Nanobody mutations at the surface of ribosomal protein mL53

The target is mL53, a protein of the large mitochondrial ribosomal subunit, from Zoopagales fungi. The sequence used may be just one domain of it.

Target sequence: MTSIVRHLTQVTATIPSMHRGNKSCRVFLARIMTDEALRSNPTCKFQVNLVDDIQQASQLHVVFRDGLKMDLATASMKPEEILEAVGKHARKLQDKADAMG

The binder is a 118-residue nanobody.

Starting sequence: QVQLVESGGGLVQPGGSLRLSCVDSRSISDYIMMNWYRQAPGKERELVAALFLKFLKVYADSVKGRFTISRDNAKNTVYLQMRDLKPEDTAVYYCNLLNPLGEEEPPWGQGTQVTVSS

This is the structural model for those sequences.
Amino acid sequence: MTSIVRHLTQVTATIPSMHRGNKSCRVFLARIMTDEALRSNPTCKFQVNLVDDIQQASQLHVVFRDGLKMDLATASMKPEEILEAVGKHARKLQDKADAMG
Amino acid sequence: QVQLVESGGGLVQPGGSLRLSCVDSRSISDYIMMNWYRQAPGKERELVAALFLKFLKVYADSVKGRFTISRDNAKNTVYLQMRDLKPEDTAVYYCNLLNPLGEEEPPWGQGTQVTVSS
Repeated sequence: MTSIVRHLTQVTATIPSMHRGNKSCRVFLARIMTDEALRSNPTCKFQVNLVDDIQQASQLHVVFRDGLKMDLATASMKPEEILEAVGKHARKLQDKADAMG
Repeated sequence: QVQLVESGGGLVQPGGSLRLSCVDSRSISDYIMMNWYRQAPGKERELVAALFLKFLKVYADSVKGRFTISRDNAKNTVYLQMRDLKPEDTAVYYCNLLNPLGEEEPPWGQGTQVTVSS
């Protein structure tokens, strides 16, 4: 699988520290942050903010290298849904890169 | 089945230091996400530190600058170095693993007690 991280410049997750009901944001991060992916794009900035406010919704902010910004309310999303949303644009960027190459 | 053993707790004075250890009996690759939680009497278990893979370290605001999470790959051990301990750090500390290939969290262990007497 071609790494989604190759097409990102920033990934910022905000997660309630005591809220364990929805793990999708953490699972998404674990699936994309492989050694190969991080080596392919060492300039991508990853940030995780743990917040004590249990009313804070789990959120994911992603910036692609073409400048597209994506904000996802991940509390109601399955990990596969997050992967599909981010992956759809990443595949578009990969297809463009392949055509140039 | 995952077998996690927490150790290193004890009784210390305020300002003191402890290093907690979490040993996994399995040889797990760099895909393990390591977490330290704590639970004080009458409170909910809270995440205090996480090591995503082997490099992204995240801390709760209440412990930033005082706690450090680290990993010894050769010993398959995760550490929580605690410095400048305060009475509010008194709790049972638990480690927890999340395998990116599996979505199931392992069962909680018995934890290790940290007591900071005022």

The site spans a helical stretch of the target (K23 to L38), a strand (F46 to L50) and nearby loops. Both chains are numbered sequentially, with no antibody scheme. All structures and binding outcomes here are computed predictions, and none has been measured. Each trial mutates the working design, the best so far, and is compared with it.

Trial 1. What follows from Y31→Q + Y59→L, in CDR1 and CDR2? Result: Predicted binding is unchanged, and the starting sequence remains the working design. Y31 rests on target T34, whereas glutamine only grazes T34 and A30. Position 59 skims target L50 either way, and binder M33 loses target A30. Neither aromatic ring appears essential.

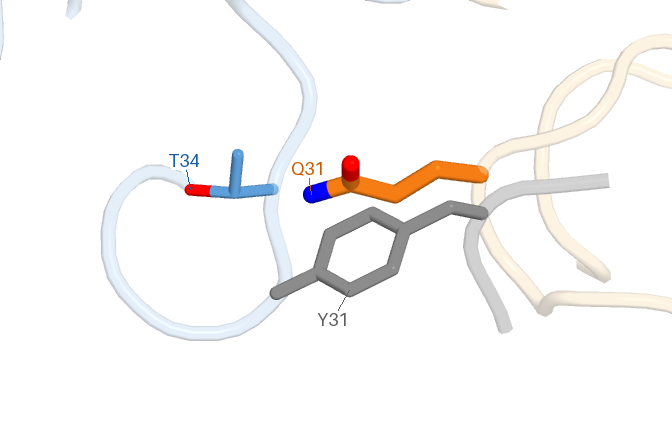
Y31→Q beside target T34, with the old side chain in gray, the new one in orange and the target in blue. Dashes in these pictures mark polar contacts in a single prediction; the description keeps to bonds found in a majority of the models.

Trial 2. How does L53→G + K54→R in CDR2 fare? Result: Predicted affinity increases, and both mutations enter the working design. Glycine gives up leucine's contact with target M33, which binder F52 now meets. Arginine keeps lysine's salt bridge to target D35, while binder F55 leaves target L38. Glycine may let the loop settle differently, but neither mutation is tested alone.

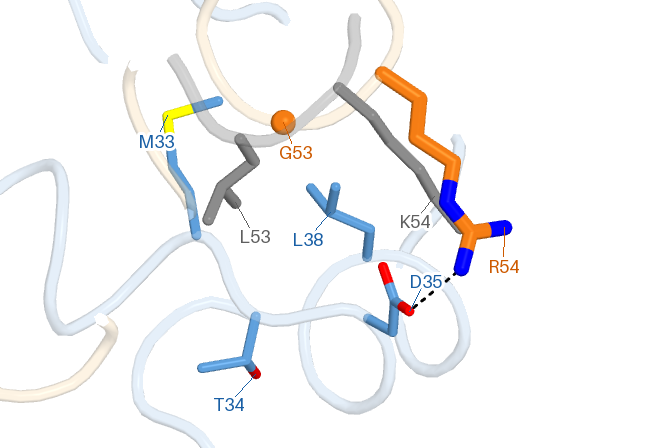
L53→G + K54→R with target M33, T34, D35 and L38.

Trial 3. What does L56→V + N96→W, in CDR2 and CDR3, do? Result: The pair is predicted to be tolerated, with no gain, and is not kept. The shorter valine holds target M33 but trades F46 for L38. Tryptophan lies against target H19, where asparagine only brushed R26. Binder R54, F55 and L98 also gain packing, so added contacts need not mean added predicted affinity.

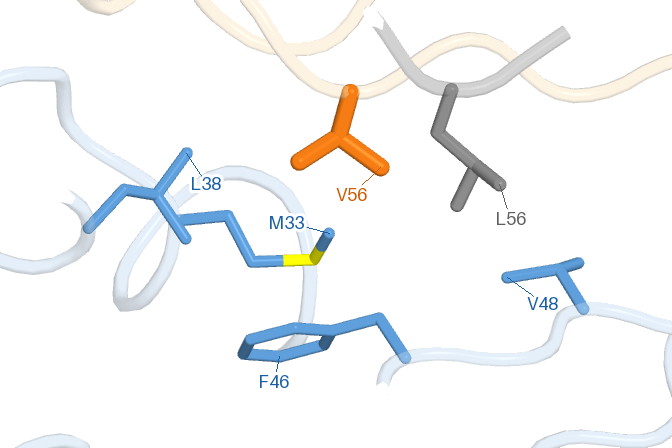
L56→V among target M33, L38, F46 and V48.

Trial 4. Does Y59→F in CDR2 make a difference? Result: The modelled interaction is about as strong as before, and the working design stands. With or without its hydroxyl, the ring hardly reaches target L50, suggesting a peripheral position. Binder F55 regains target L38 and the P100 backbone hydrogen-bonds to target R31, without evident benefit.

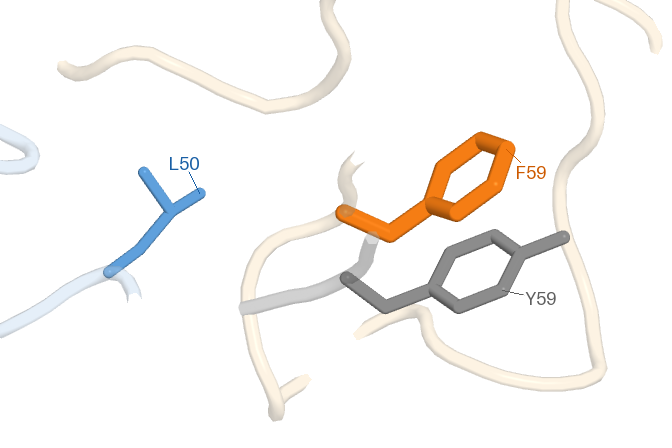
Y59→F near target L50.

Trial 5. What comes of F52→I + V58→A in CDR2? Result: Predicted binding is greatly improved, and this becomes the working design. The nanobody shifts on the target. F52 lay against target L29, M33 and V48, while I52 sits on R26, L29 and A30. Alanine keeps valine's contacts with target V48 and L50. Binder M33 gains target V27, and binder N35 and L47 reach target R26, by a hydrogen bond and packing respectively. The smaller hydrophobic side chains plausibly allow a closer fit, though the credit belongs to the pair.

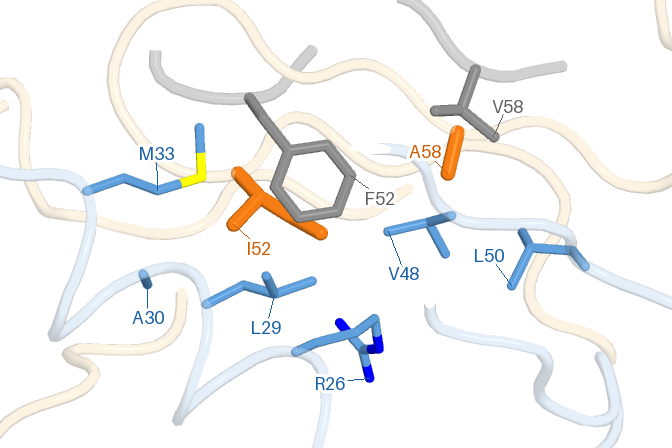
F52→I + V58→A with target R26, L29, A30, M33, V48 and L50.

Trial 6. What happens with A50→W + R54→N in CDR2? Result: Predicted affinity decreases sharply, so both are dropped. Alanine had no lasting contact, while tryptophan presses on target R26, L29 and V48. Asparagine loses arginine's salt bridge and packing with target D35. Binder I52 and F55 gain contacts, but L56 loses target F46 and A58 loses target L50. The large ring may push CDR2 off the strand, the lost charge may matter, or both.

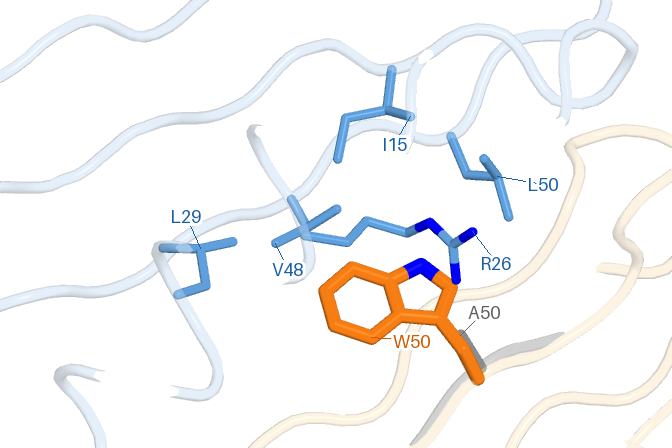
A50→W with target I15, R26, L29, V48 and L50.

Trial 7. How does the binder respond to L56→M + G102→S, in CDR2 and CDR3? Result: The modelled interaction gets much weaker, and the pair is discarded. Methionine meets target M33, F46 and V48 just as leucine does, and position 102 has no stable contact in either form. Elsewhere, binder M33 loses target V27, and binder N35 and L47 lose target R26. The mutated residues' own contacts do not explain the drop.

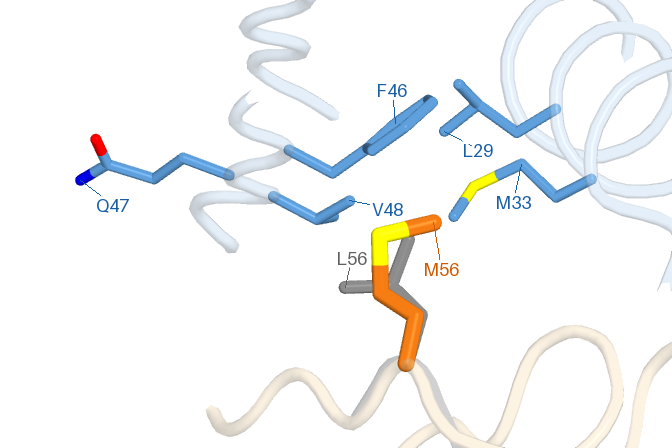
L56→M with target L29, M33, F46 and V48.

Trial 8. What is the effect of Y31→V + L98→Y, in CDR1 and CDR3? Result: This combination is expected to reduce affinity and is not adopted. Valine loses a faint contact with target D35, and Y98 only skims target K23, against which leucine packed. Binder P100 gains target V27, but Y37 and L47 lose target R26, and A58 loses target L50. Since position 31 accepted glutamine in trial 1, the bulkier residue at 98 is the likelier cause, though unproven.

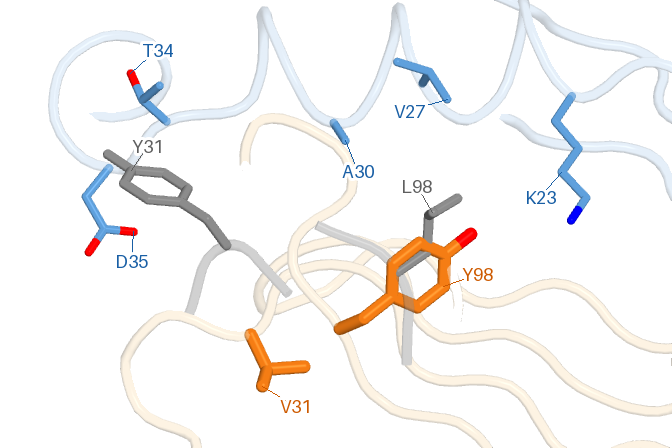
Y31→V + L98→Y with target K23, V27, A30, T34 and D35.

Trial 9. What does P100→W in CDR3 bring? Result: Predicted binding is essentially unchanged, so proline stays. The packing moves from target A30 to R31, while the backbone hydrogen bond to R31 survives. That bond needs no particular side chain, which may explain the tolerance.

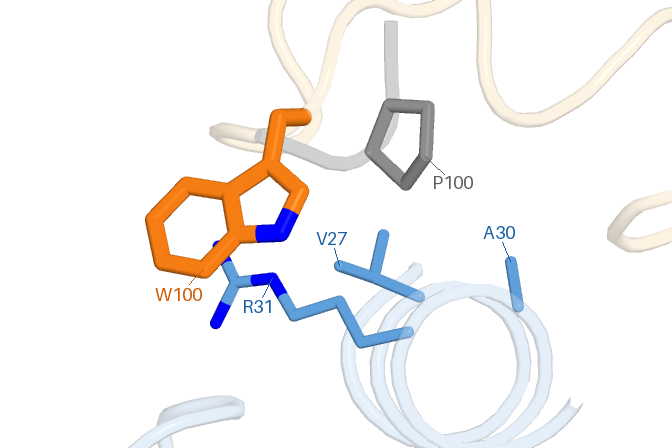
P100→W with target V27, A30 and R31.

Trial 10. How does A58→V + P100→I, in CDR2 and CDR3, compare? Result: The pair is predicted to be very damaging and is left behind. Valine still meets target V48 and L50, but I100 merely brushes target V27 and R31, losing the A30 packing and backbone hydrogen bond. Binder M33 and L47 lose target V27 and R26 respectively, although binder E104 gains a salt bridge to target K23. Reversing part of trial 5 may spoil the fit, but isoleucine could contribute too.

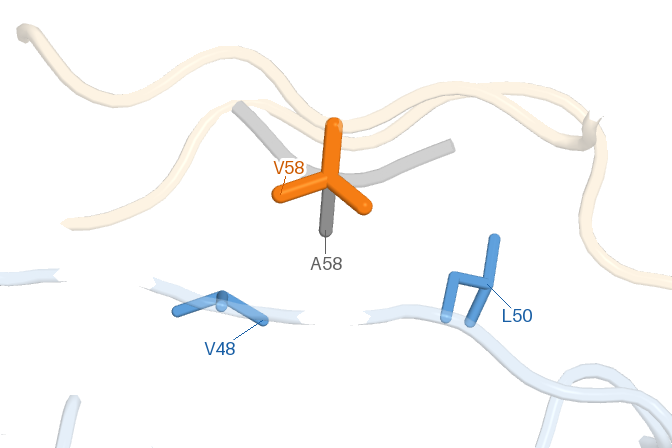
A58→V against target V48 and L50.

Trial 11. What does L56→P do in CDR2? Result: Predicted binding is strongly reduced, and leucine is retained. Leucine spans target M33, F46 and V48, whereas proline scarcely reaches F46. Binder L47 also loses target R26. Proline probably leaves this hydrophobic patch uncovered and may distort the loop's backbone.

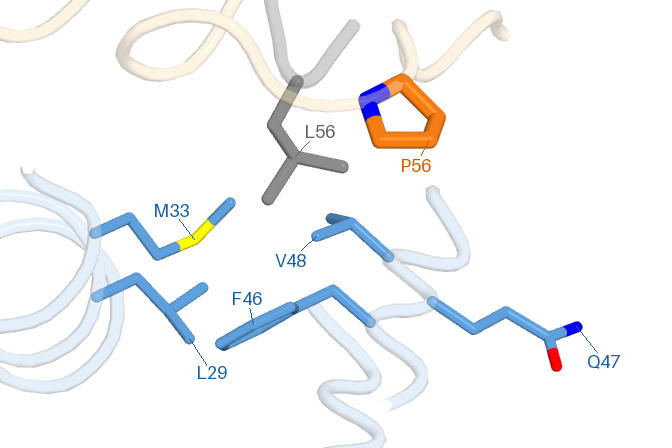
L56→P with target L29, M33, F46 and V48.

Trial 12. Where does I52→V + G102→N, in CDR2 and CDR3, lead? Result: The modelled interaction gets weaker, and neither mutation is kept. Valine holds target L29 but exchanges R26 and A30 for M33, while position 102 still makes no steady contact. Binder Y37 and L47 lose target R26. Binder E103 gains target V27 and a salt bridge to R31, but approaches the like-charged target E80. Valine may be too short, although replacing a flexible glycine could also matter.

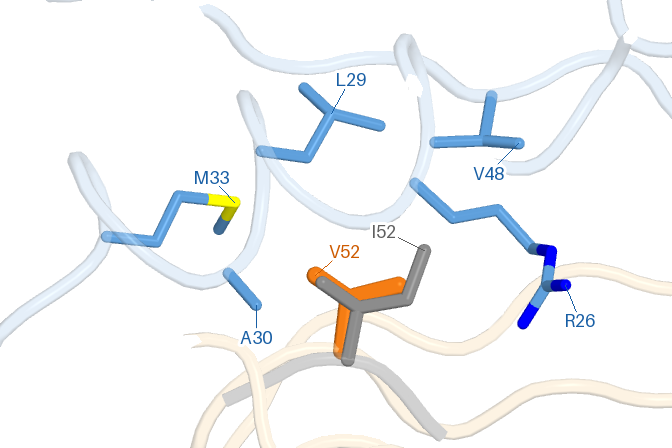
I52→V with target R26, L29, A30, M33 and V48.

Trial 13. What follows from A58→L in CDR2? Result: Predicted affinity decreases, so alanine stays. Both residues contact target V48 and L50, but with leucine, binder L56 loses target F46 while F55 gains target D35. Extra bulk seems to displace the neighbouring loop, consistent with the valine comparisons in trials 5 and 10.

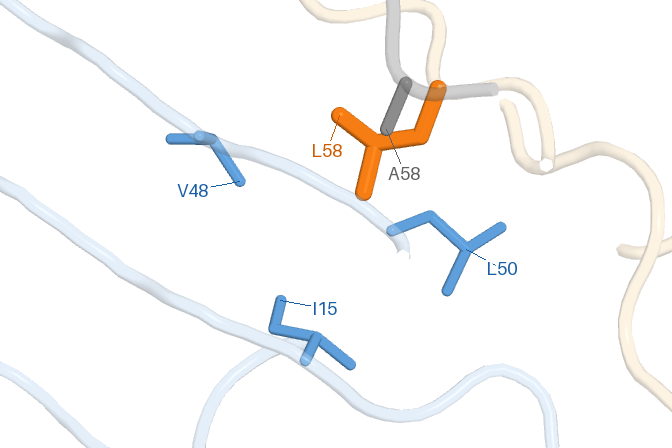
A58→L with target I15, V48 and L50.

Trial 14. How does F55→L + A58→D in CDR2 turn out? Result: Predicted binding is greatly reduced, and the working design is retained. The complex has no reliable modelled arrangement, so new contacts cannot be read. Previously F55 lay on target L38, and A58 on target V48 and L50. Burying a charge against that hydrophobic strand is a plausible cause, though the mutations are not separated.

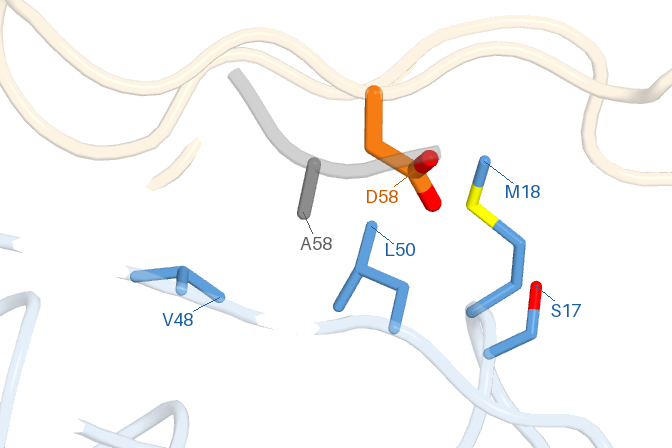
A58→D with target S17, M18, V48 and L50.

Trial 15. What comes of R54→N + L56→D in CDR2? Result: These mutations are expected to reduce affinity severely and are dropped. The binder's placement is too uncertain to interpret. Asparagine cannot form arginine's salt bridge to target D35, and aspartate is a poor chemical match for target M33, F46 and V48, which leucine covered. Either could account for the loss.

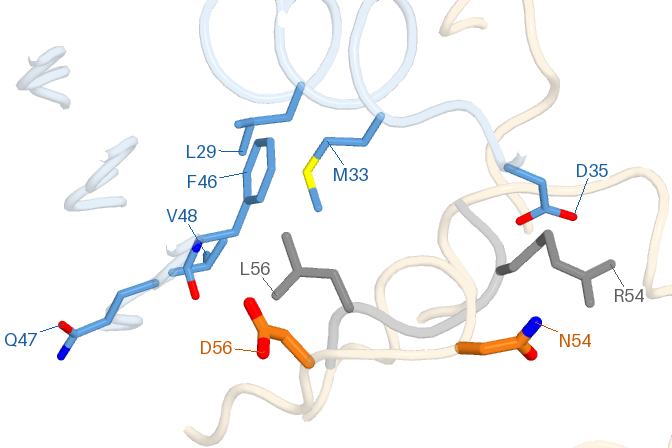
R54→N + L56→D with target M33, D35, F46 and V48.

Trial 16. What does I52→Q + Y59→F in CDR2 produce? Result: The modelled interaction gets far weaker, and the pair is set aside. Glutamine packs against target A30 and hydrogen-bonds to its backbone, but loses R26 and L29. Position 59 still only grazes target L50. Binder L98 gains target R26 and V27, while binder M33 loses V27. Y59→F alone was neutral on an earlier design, which points to the polar glutamine as the cause.

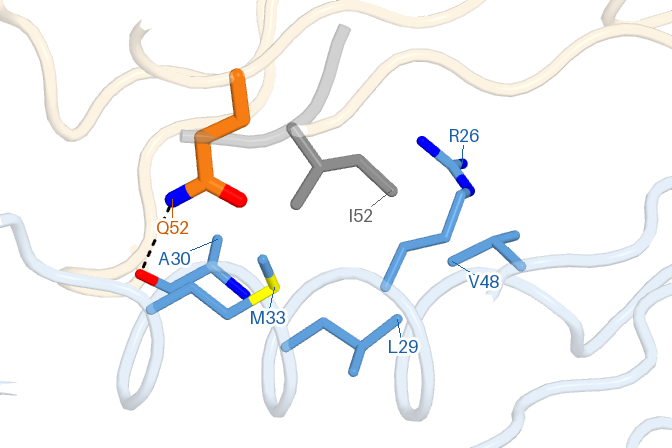
I52→Q with target R26, L29, A30, M33 and V48.

Trial 17. Does E105→H in CDR3 matter? Result: It is predicted to be tolerated without advantage, so glutamate remains. The salt bridge to target K23 disappears, and histidine finds no steady partner. This ion pair apparently adds little, perhaps because water competes for both charges.

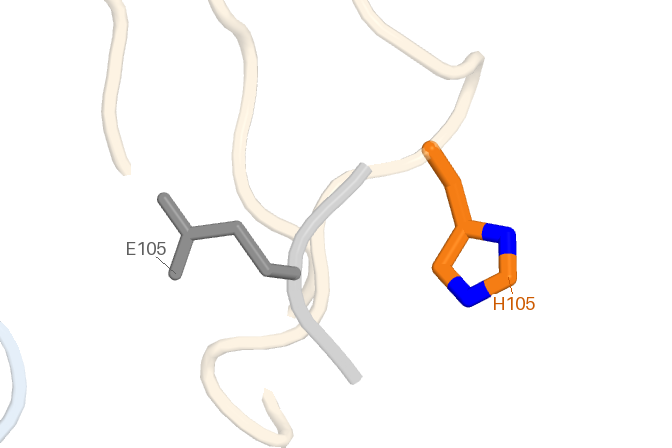
E105→H, with the old binder laid onto the new pose and no target residue near enough to draw.

Trial 18. How does M33→V in the binder's CDR1 fare? Result: The mutation is predicted to be advantageous and joins the working design. Valine keeps methionine's contacts with target R26 and V27 but gives up A30. Binder I32 gains target R31, I52 gains target V48, and E104 packs against target K23. The compact side chain may let its neighbours settle closer.

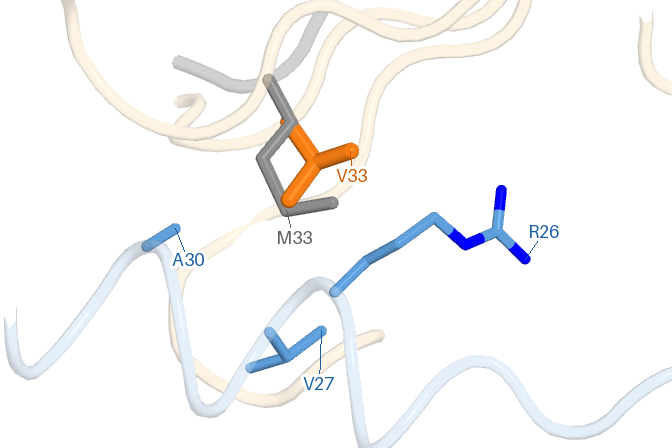
M33→V with target R26, V27 and A30.

The best design overall carries M33→V + F52→I + L53→G + K54→R + V58→A. Its predicted binding is greatly improved over the start, and its interface is modelled with confidence.

Final sequence: QVQLVESGGGLVQPGGSLRLSCVDSRSISDYIVMNWYRQAPGKERELVAALIGRFLKAYADSVKGRFTISRDNAKNTVYLQMRDLKPEDTAVYYCNLLNPLGEEEPPWGQGTQVTVSS

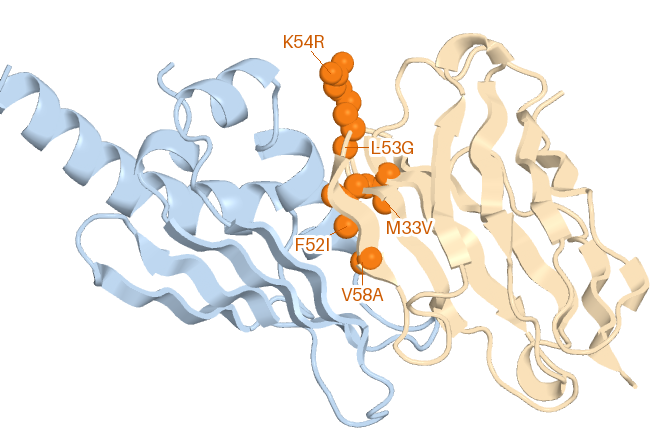
The final complex, with the target in pale blue, the binder in pale orange and side chains that differ from the start as orange spheres.

For this target, the predictions favor modestly sized hydrophobic side chains at the centre of the interface. On the target's helix, binder V33 covers R26 and V27, and binder I52 covers R26, L29 and A30 while reaching the strand at V48. Binder L56 suits target M33, F46 and V48, and position 58 does best with a small alanine against target V48 and L50.

Around this core, the favored designs keep a positive charge at binder 54 opposite target D35, with F55 beside target L38 and L98 against target K23. Binder N35, Y37 and L47 hold target R26, and several designs with weaker predicted binding lose part of this grip. In the final model, binder R45 and L47 also form backbone hydrogen bonds with target H19 and S17, respectively.

Binder positions 31, 59, 100 and 105 each accept at least one substitution with no predicted gain or loss. The predictions argue against proline at 56 and extra bulk at 58. With less certainty, because the mutations came in pairs, they also disfavor a polar residue at 52, aspartate at 56 or 58, methionine at 56, large rings at 50 or 98, and replacing R54 with asparagine or G102 with serine or asparagine.